What one small DNA-binding-type domain asks of a nanobody

The target is an OmpR/PhoB-type domain-containing protein from unclassified Leptolyngbya.

Target sequence: MARQARSETLMLEDLFLKSGRSTIVDYQTMKDCVGIDLREKRYLMRSVKRRLWNLHQICVSPVQDKGYYIHG
Starting nanobody, numbered sequentially along the chain: QVQLVETGGGLVQAGGSLRLSCAASGSTISTYNMGWFRQAPGKEREFVATINARGDLTYYADSVKGRFTISRDNGKNMVYLQMHSLKPEDTAIYYCAAVRHYLGRDSSMYDYWGQGTQVTVSS

Every structure and every binding effect described here comes from computer modelling, not from a laboratory measurement.

What happens if the tyrosine at position 59, in the nanobody's CDR2, becomes asparagine? Y59N is predicted to be harmful, so the parent sequence stays as it is. Y59 lies against L15, T29 and D32 on the target's helices. The shorter N59 loses L15 and keeps only marginal contact with T29 and D32. The likely reason is that a small polar side chain cannot replace the broad surface of an aromatic ring.

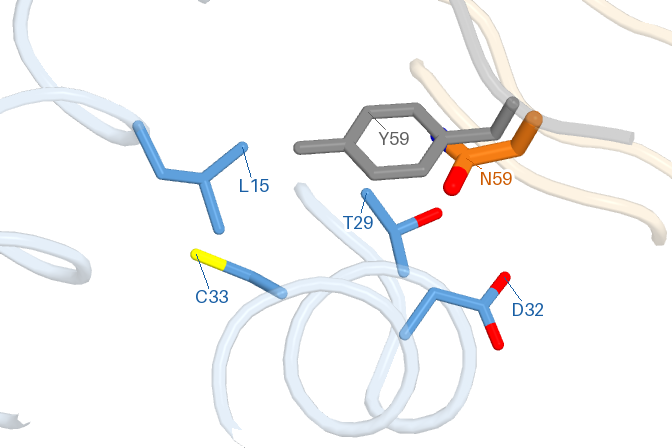
Y59N in close-up, with the old side chain in gray, the new one in orange and target residues L15, T29 and D32 among those in blue. The close-ups each come from a single predicted structure, whose polar contacts are dashed; a bond that most other predictions lack is treated as absent in the text.

What if three edits arrive together, N52S in CDR2 plus L103E + G104P in CDR3? The set is computed to be strongly unfavorable and is not kept. In the parent sequence, the N52 side chain hydrogen-bonds to the backbone of K18, and L103 pairs backbone to backbone with I24 and D26 while its side chain rests on T29. G104 sits close to D26 and T29. The model gives no reliable placement for the three new residues, so their contacts can't be read. E103 brings a negative charge near D26, which may contribute, but this step cannot divide the blame.

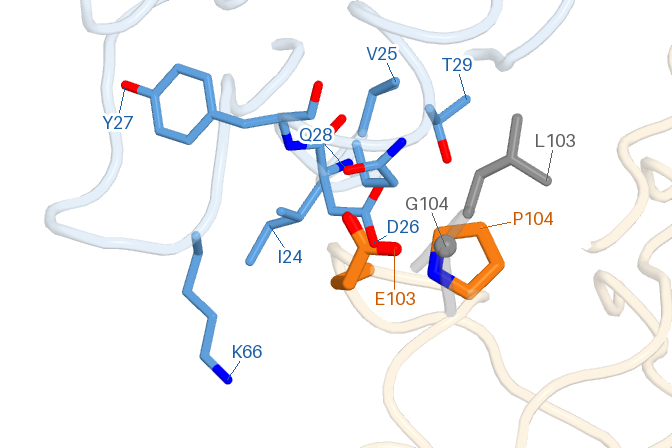
L103E + G104P laid onto the earlier design's pose, near target residues I24, D26 and T29.

What does N52S do by itself? Predicted affinity is lower, though the drop is smaller than for the triple edit, and N52 remains. The hydrogen bond from the N52 side chain to the backbone of K18 disappears, and S52 finds no lasting partner on the target. Y59 also loses its contact with L15. Serine is still polar but shorter, so it probably fails to reach. Because this edit alone costs less, L103E, G104P or both probably added to the earlier loss.

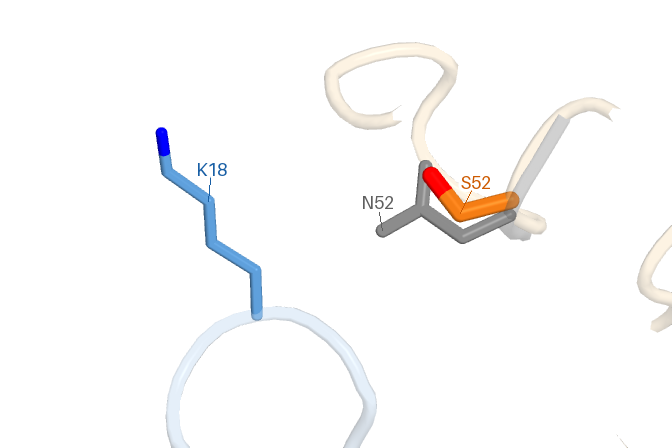
N52S in close-up, with target residue K18.

Can L103, in the middle of CDR3, become tyrosine? L103Y is predicted to be very harmful, and leucine stays. Y103 does gain contact with L15 and S19 and still touches T29. However, of the backbone hydrogen bonds that residue 103 makes to I24, D26 and T29, only the pairing with I24 survives. A plausible reading is that the bulkier ring disturbs how this stretch of backbone lies along the target, and that the added side-chain contact doesn't make up for it.

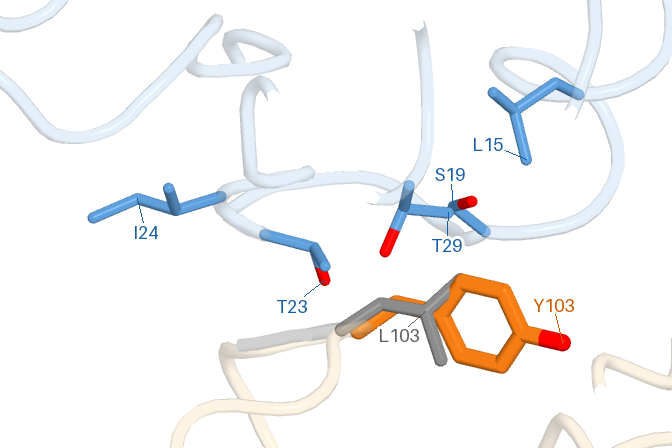
L103Y in close-up, with target residues L15, S19, I24 and T29.

What if L57 in CDR2 becomes glutamate? Predicted affinity is much lower with L57E, which is dropped. L57 rests on L15 and K18 of the target. E57 has no dependable modelled position, so whether it ever meets the positive charge of K18 is unknown. The likely problem is that a charged side chain takes the place of a greasy one next to L15.

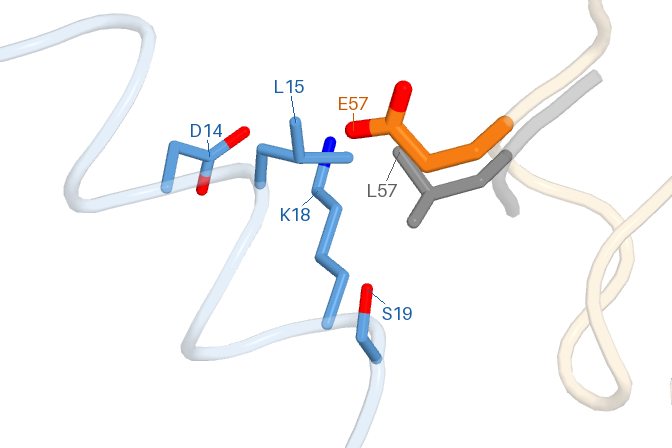
L57E in close-up, with target residues L15 and K18.

Would isoleucine, which is just as greasy, serve at position 57? L57I is computed to be strongly unfavorable too, and the parent sequence carries on unchanged. I57 touches the same two target residues, L15 and K18, so the listed contacts do not explain the loss. Isoleucine has the same number of atoms as leucine but branches closer to the backbone, so the shape of the side chain may matter here as well as its greasiness.

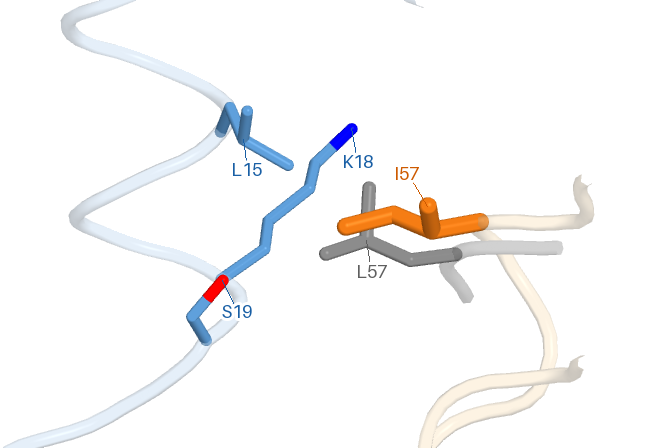
L57I in close-up, with target residues L15 and K18.

What do L57Q + H101S + R105N do together, one in CDR2 and two in CDR3? This step is predicted to be very harmful, and none of the three is carried forward. Before the edits, L57 covers L15 and K18. The H101 side chain bonds to the backbone of S22, while its own backbone pairs with I24. R105 forms a salt bridge with D32 and lies on Q28. The new residues have no trustworthy placement. Losing the positive charge opposite D32 probably hurts, but the edits can't be separated.

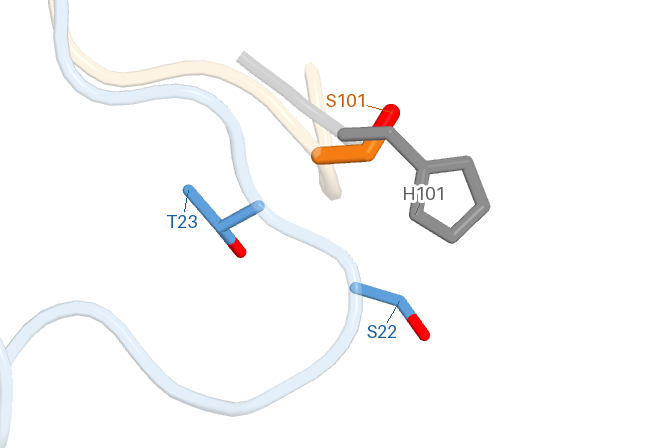
H101S in close-up, with target residues S22 and T23.

What about A53S + D56Q in CDR2 with H101G in CDR3? Together they are computed to be favorable, and all three enter the parent sequence. Residue 53 has no steady partner on the target before or after. Q56 stays against K18, as D56 did. G101 gives up the side-chain contacts with S22 but keeps the backbone pairing with I24. The contact list shows a loss and no gain, so it does not explain the improvement, and no single edit can claim it.

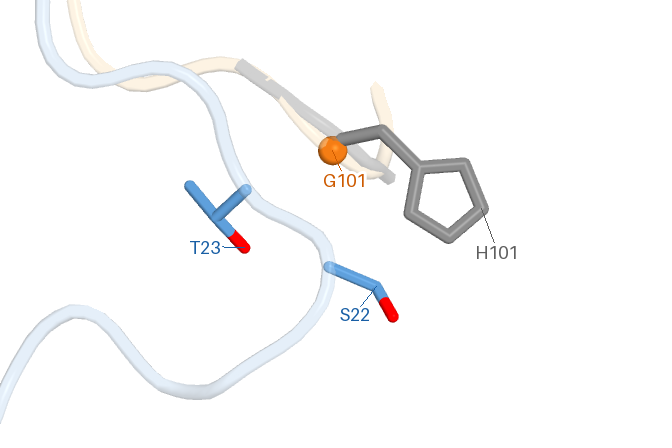
H101G in close-up, with target residues S22 and T23.

Now that position 101 is glycine, what do G101T + D106Q + M109Y do in CDR3? Predicted affinity is much lower, and the parent sequence is kept. T101 still pairs with I24 through its backbone, and Y109 gains contact with K66. D106, though, had a salt bridge with K66, and Q106 has only a slight contact with D26 instead. Glutamine carries no charge, so that salt bridge cannot form. This is a likely part of the loss, but not a proven one.

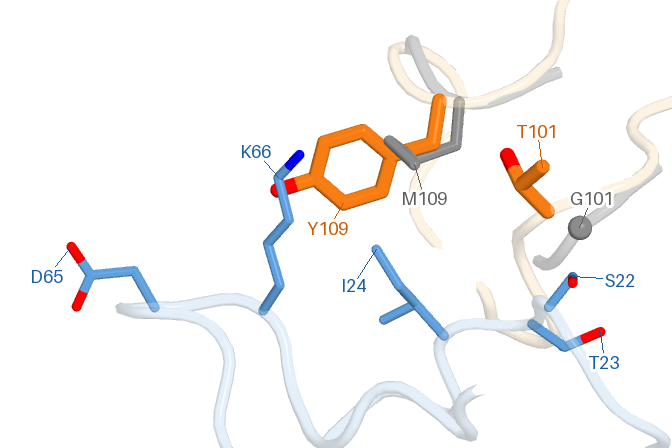
G101T + M109Y in close-up, with target residues S22, I24 and K66.

Can position 101 take something as large as tryptophan? G101W is predicted to be very harmful, and glycine stays. W101 keeps the backbone pairing with I24 and even adds contact with S22, so the contacts alone would not suggest a loss. Perhaps such a large side chain is simply too big for this spot.

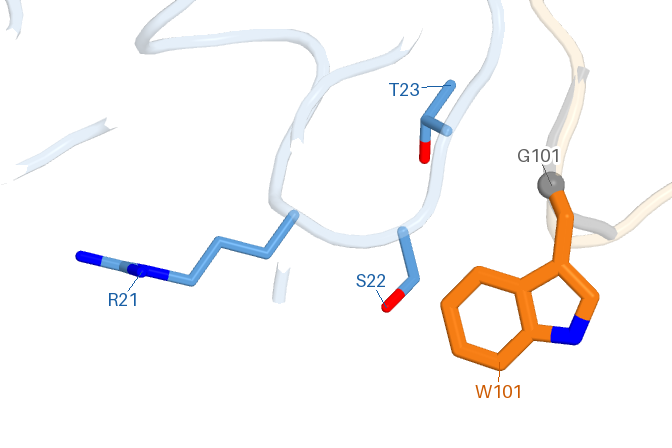
G101W in close-up, with target residues R21, S22 and T23.

Does it matter whether residue 56 in CDR2 is glutamine or glutamate? Q56E is computed to be neutral, and Q56 is retained. Both side chains lie against K18 and are nearly the same size. The negative charge might have been expected to help beside a lysine, but no benefit shows in the prediction.

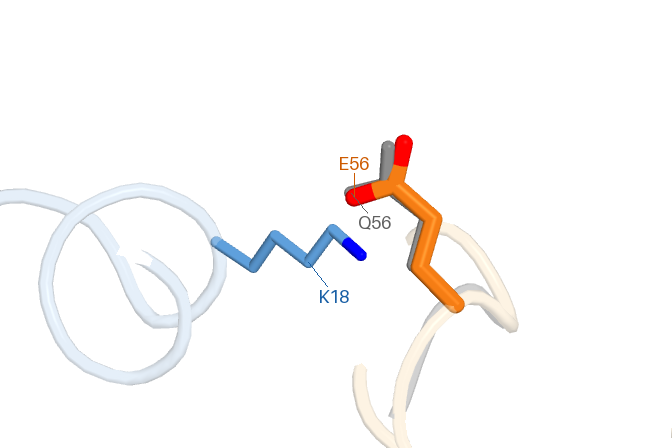
Q56E in close-up, with target residue K18.

What if L57G in CDR2 is joined by Y102D + R105L in CDR3? This combination is computed to be strongly unfavorable and goes no further. Y102 lies on I24 and D26 and hydrogen-bonds to D26, and L57 and R105 have the roles described above. None of the replacements settles into a position the model trusts. D102 would put a negative charge near that of D26, and L105 removes the charge that pairs with D32. Both changes look costly, but their shares are unknown.

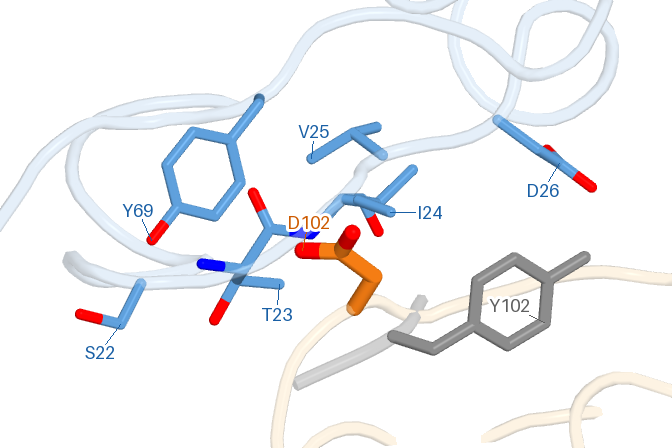
Y102D laid onto the earlier design's pose, near target residues I24 and D26.

How do Y59L + L103E + G104D fare, spanning CDR2 and CDR3? Predicted affinity is much lower, and the parent sequence holds. The new residues have no confident modelled placement. Two of them add negative charge close to D26, so repulsion is a reasonable suspect. Y59L also removes an aromatic ring, and its separate effect stays hidden.

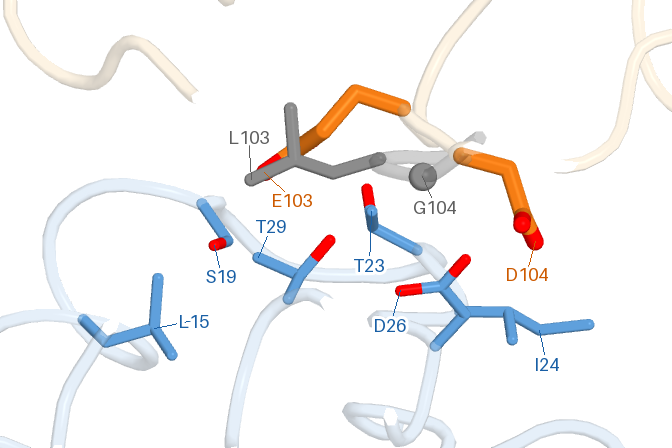
L103E + G104D laid onto the earlier design's pose, near target residues I24, D26 and T29.

Is a side chain as small as serine acceptable at position 101? G101S is predicted to be harmful, and glycine remains. The backbone pairing with I24 is intact and no other contact changes, so the contacts offer no explanation. At most, the result suggests that even a small side chain is unwelcome here.

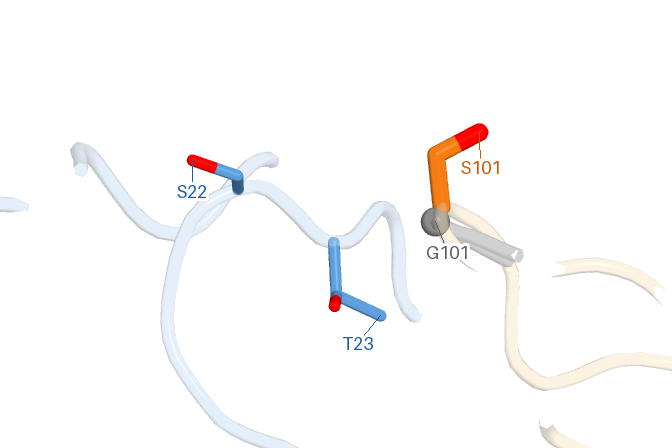
G101S in close-up, with target residues S22 and T23.

What does R105 in CDR3 contribute, if it is cut back to glycine? R105G is computed to be unfavorable, and arginine stays. G105 keeps the backbone hydrogen bond to D26 but loses the contact with Q28 and the salt bridge with D32. With the backbone bond preserved, the loss probably comes from the missing charged side chain.

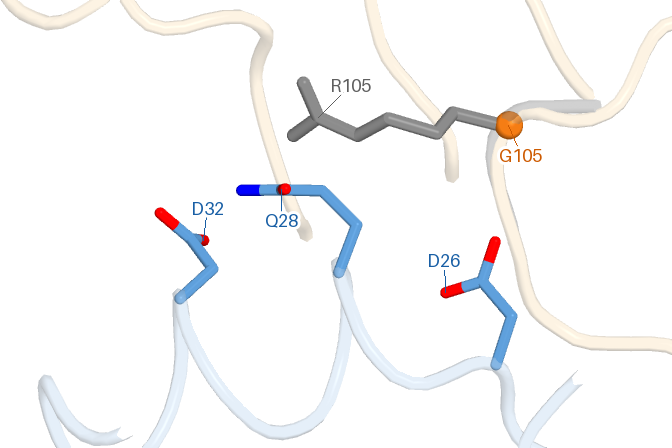
R105G in close-up, with target residues D26, Q28 and D32.

Does Y59 need its hydroxyl group? Y59F, which removes only that group, is predicted to be helpful and joins the parent sequence. F59 covers the same L15, T29 and D32. The ring seems to be what counts, and a less polar one may suit the greasy side of L15 slightly better.

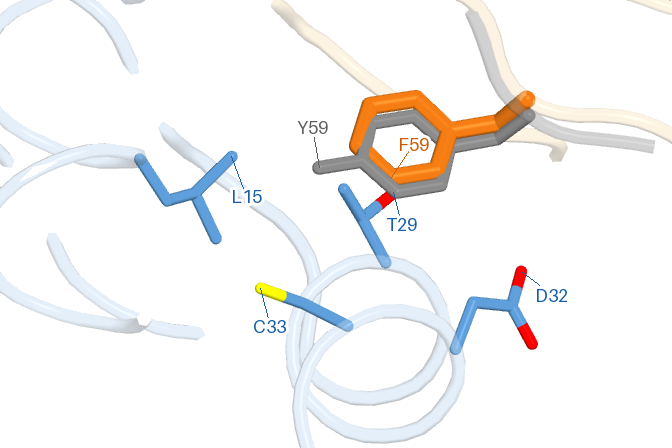
Y59F in close-up, with target residues L15, T29 and D32.

Could an aromatic ring also work at position 56, against K18? Predicted affinity is lower with Q56Y, so glutamine is kept. Y56 still lies on K18, and the contacts do not show why it does worse. Its bulk, or its less polar character, may be a poorer match.

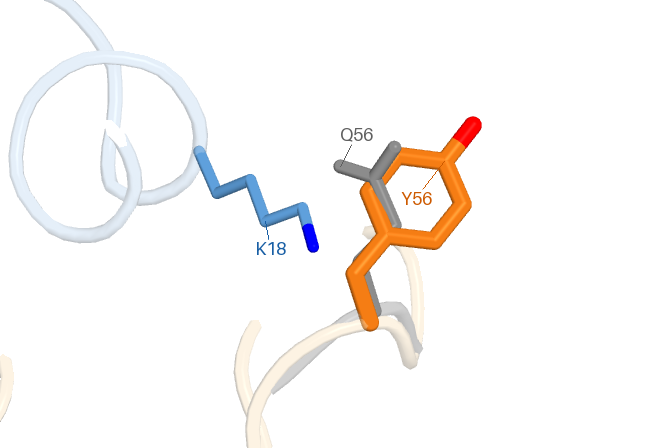
Q56Y in close-up, with target residue K18.

What if G104 in CDR3 becomes arginine? G104R is computed to be strongly unfavorable, and glycine stays. G104 has only light contact with D26 and T29, and R104 has no reliable placement. A positive charge near D26 might sound attractive, but there is probably too little room for a long side chain.

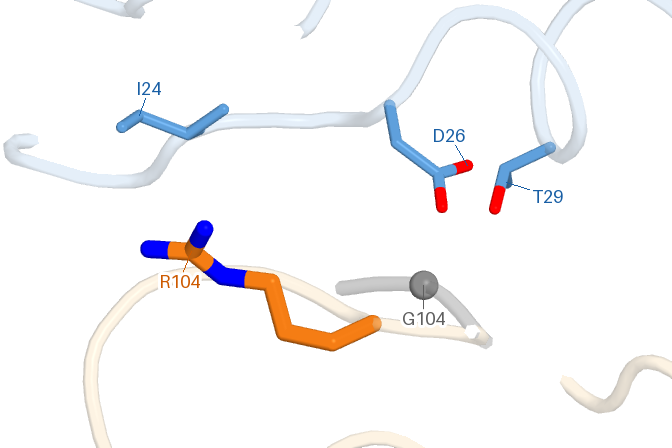
G104R laid onto the earlier design's pose, near target residues I24, D26 and T29.

The best design overall is therefore the starting nanobody with A53S + D56Q + H101G + Y59F, and its predicted affinity is far higher than the start's.

Final sequence: QVQLVETGGGLVQAGGSLRLSCAASGSTISTYNMGWFRQAPGKEREFVATINSRGQLTFYADSVKGRFTISRDNGKNMVYLQMHSLKPEDTAIYYCAAVRGYLGRDSSMYDYWGQGTQVTVSS

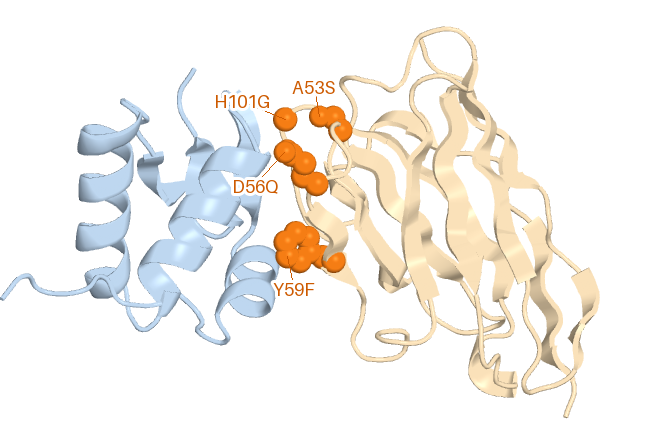
The whole final complex, with the target in pale blue, the binder in pale orange and the side chains that differ from the start as orange spheres.

For this target, the predictions favor a CDR3 that runs along the strand residues I24 and D26 through its backbone, with L103 at its center. Tyrosine there is costly, and glutamate appears only in combinations that fail. Position 101 does best as glycine, since serine and tryptophan each do worse. Position 104 also favors glycine: arginine fails alone, and proline and aspartate fail only in company.

Charges should meet their opposites. R105 faces D32, and cutting it to glycine hurts. D106 faces K66, though its value was tested only alongside other edits.

In CDR2, position 59 wants an aromatic ring over L15, T29 and D32, with phenylalanine ahead of tyrosine and asparagine poor. Position 57 wants leucine specifically, as even isoleucine does badly. N52 should stay to hold the backbone of K18. Position 56 accepts glutamine or glutamate against K18, but not tyrosine as readily.

The things to avoid are negative charge near D26, bulk at the two CDR3 glycines, and the assumption that more contacts mean a better prediction.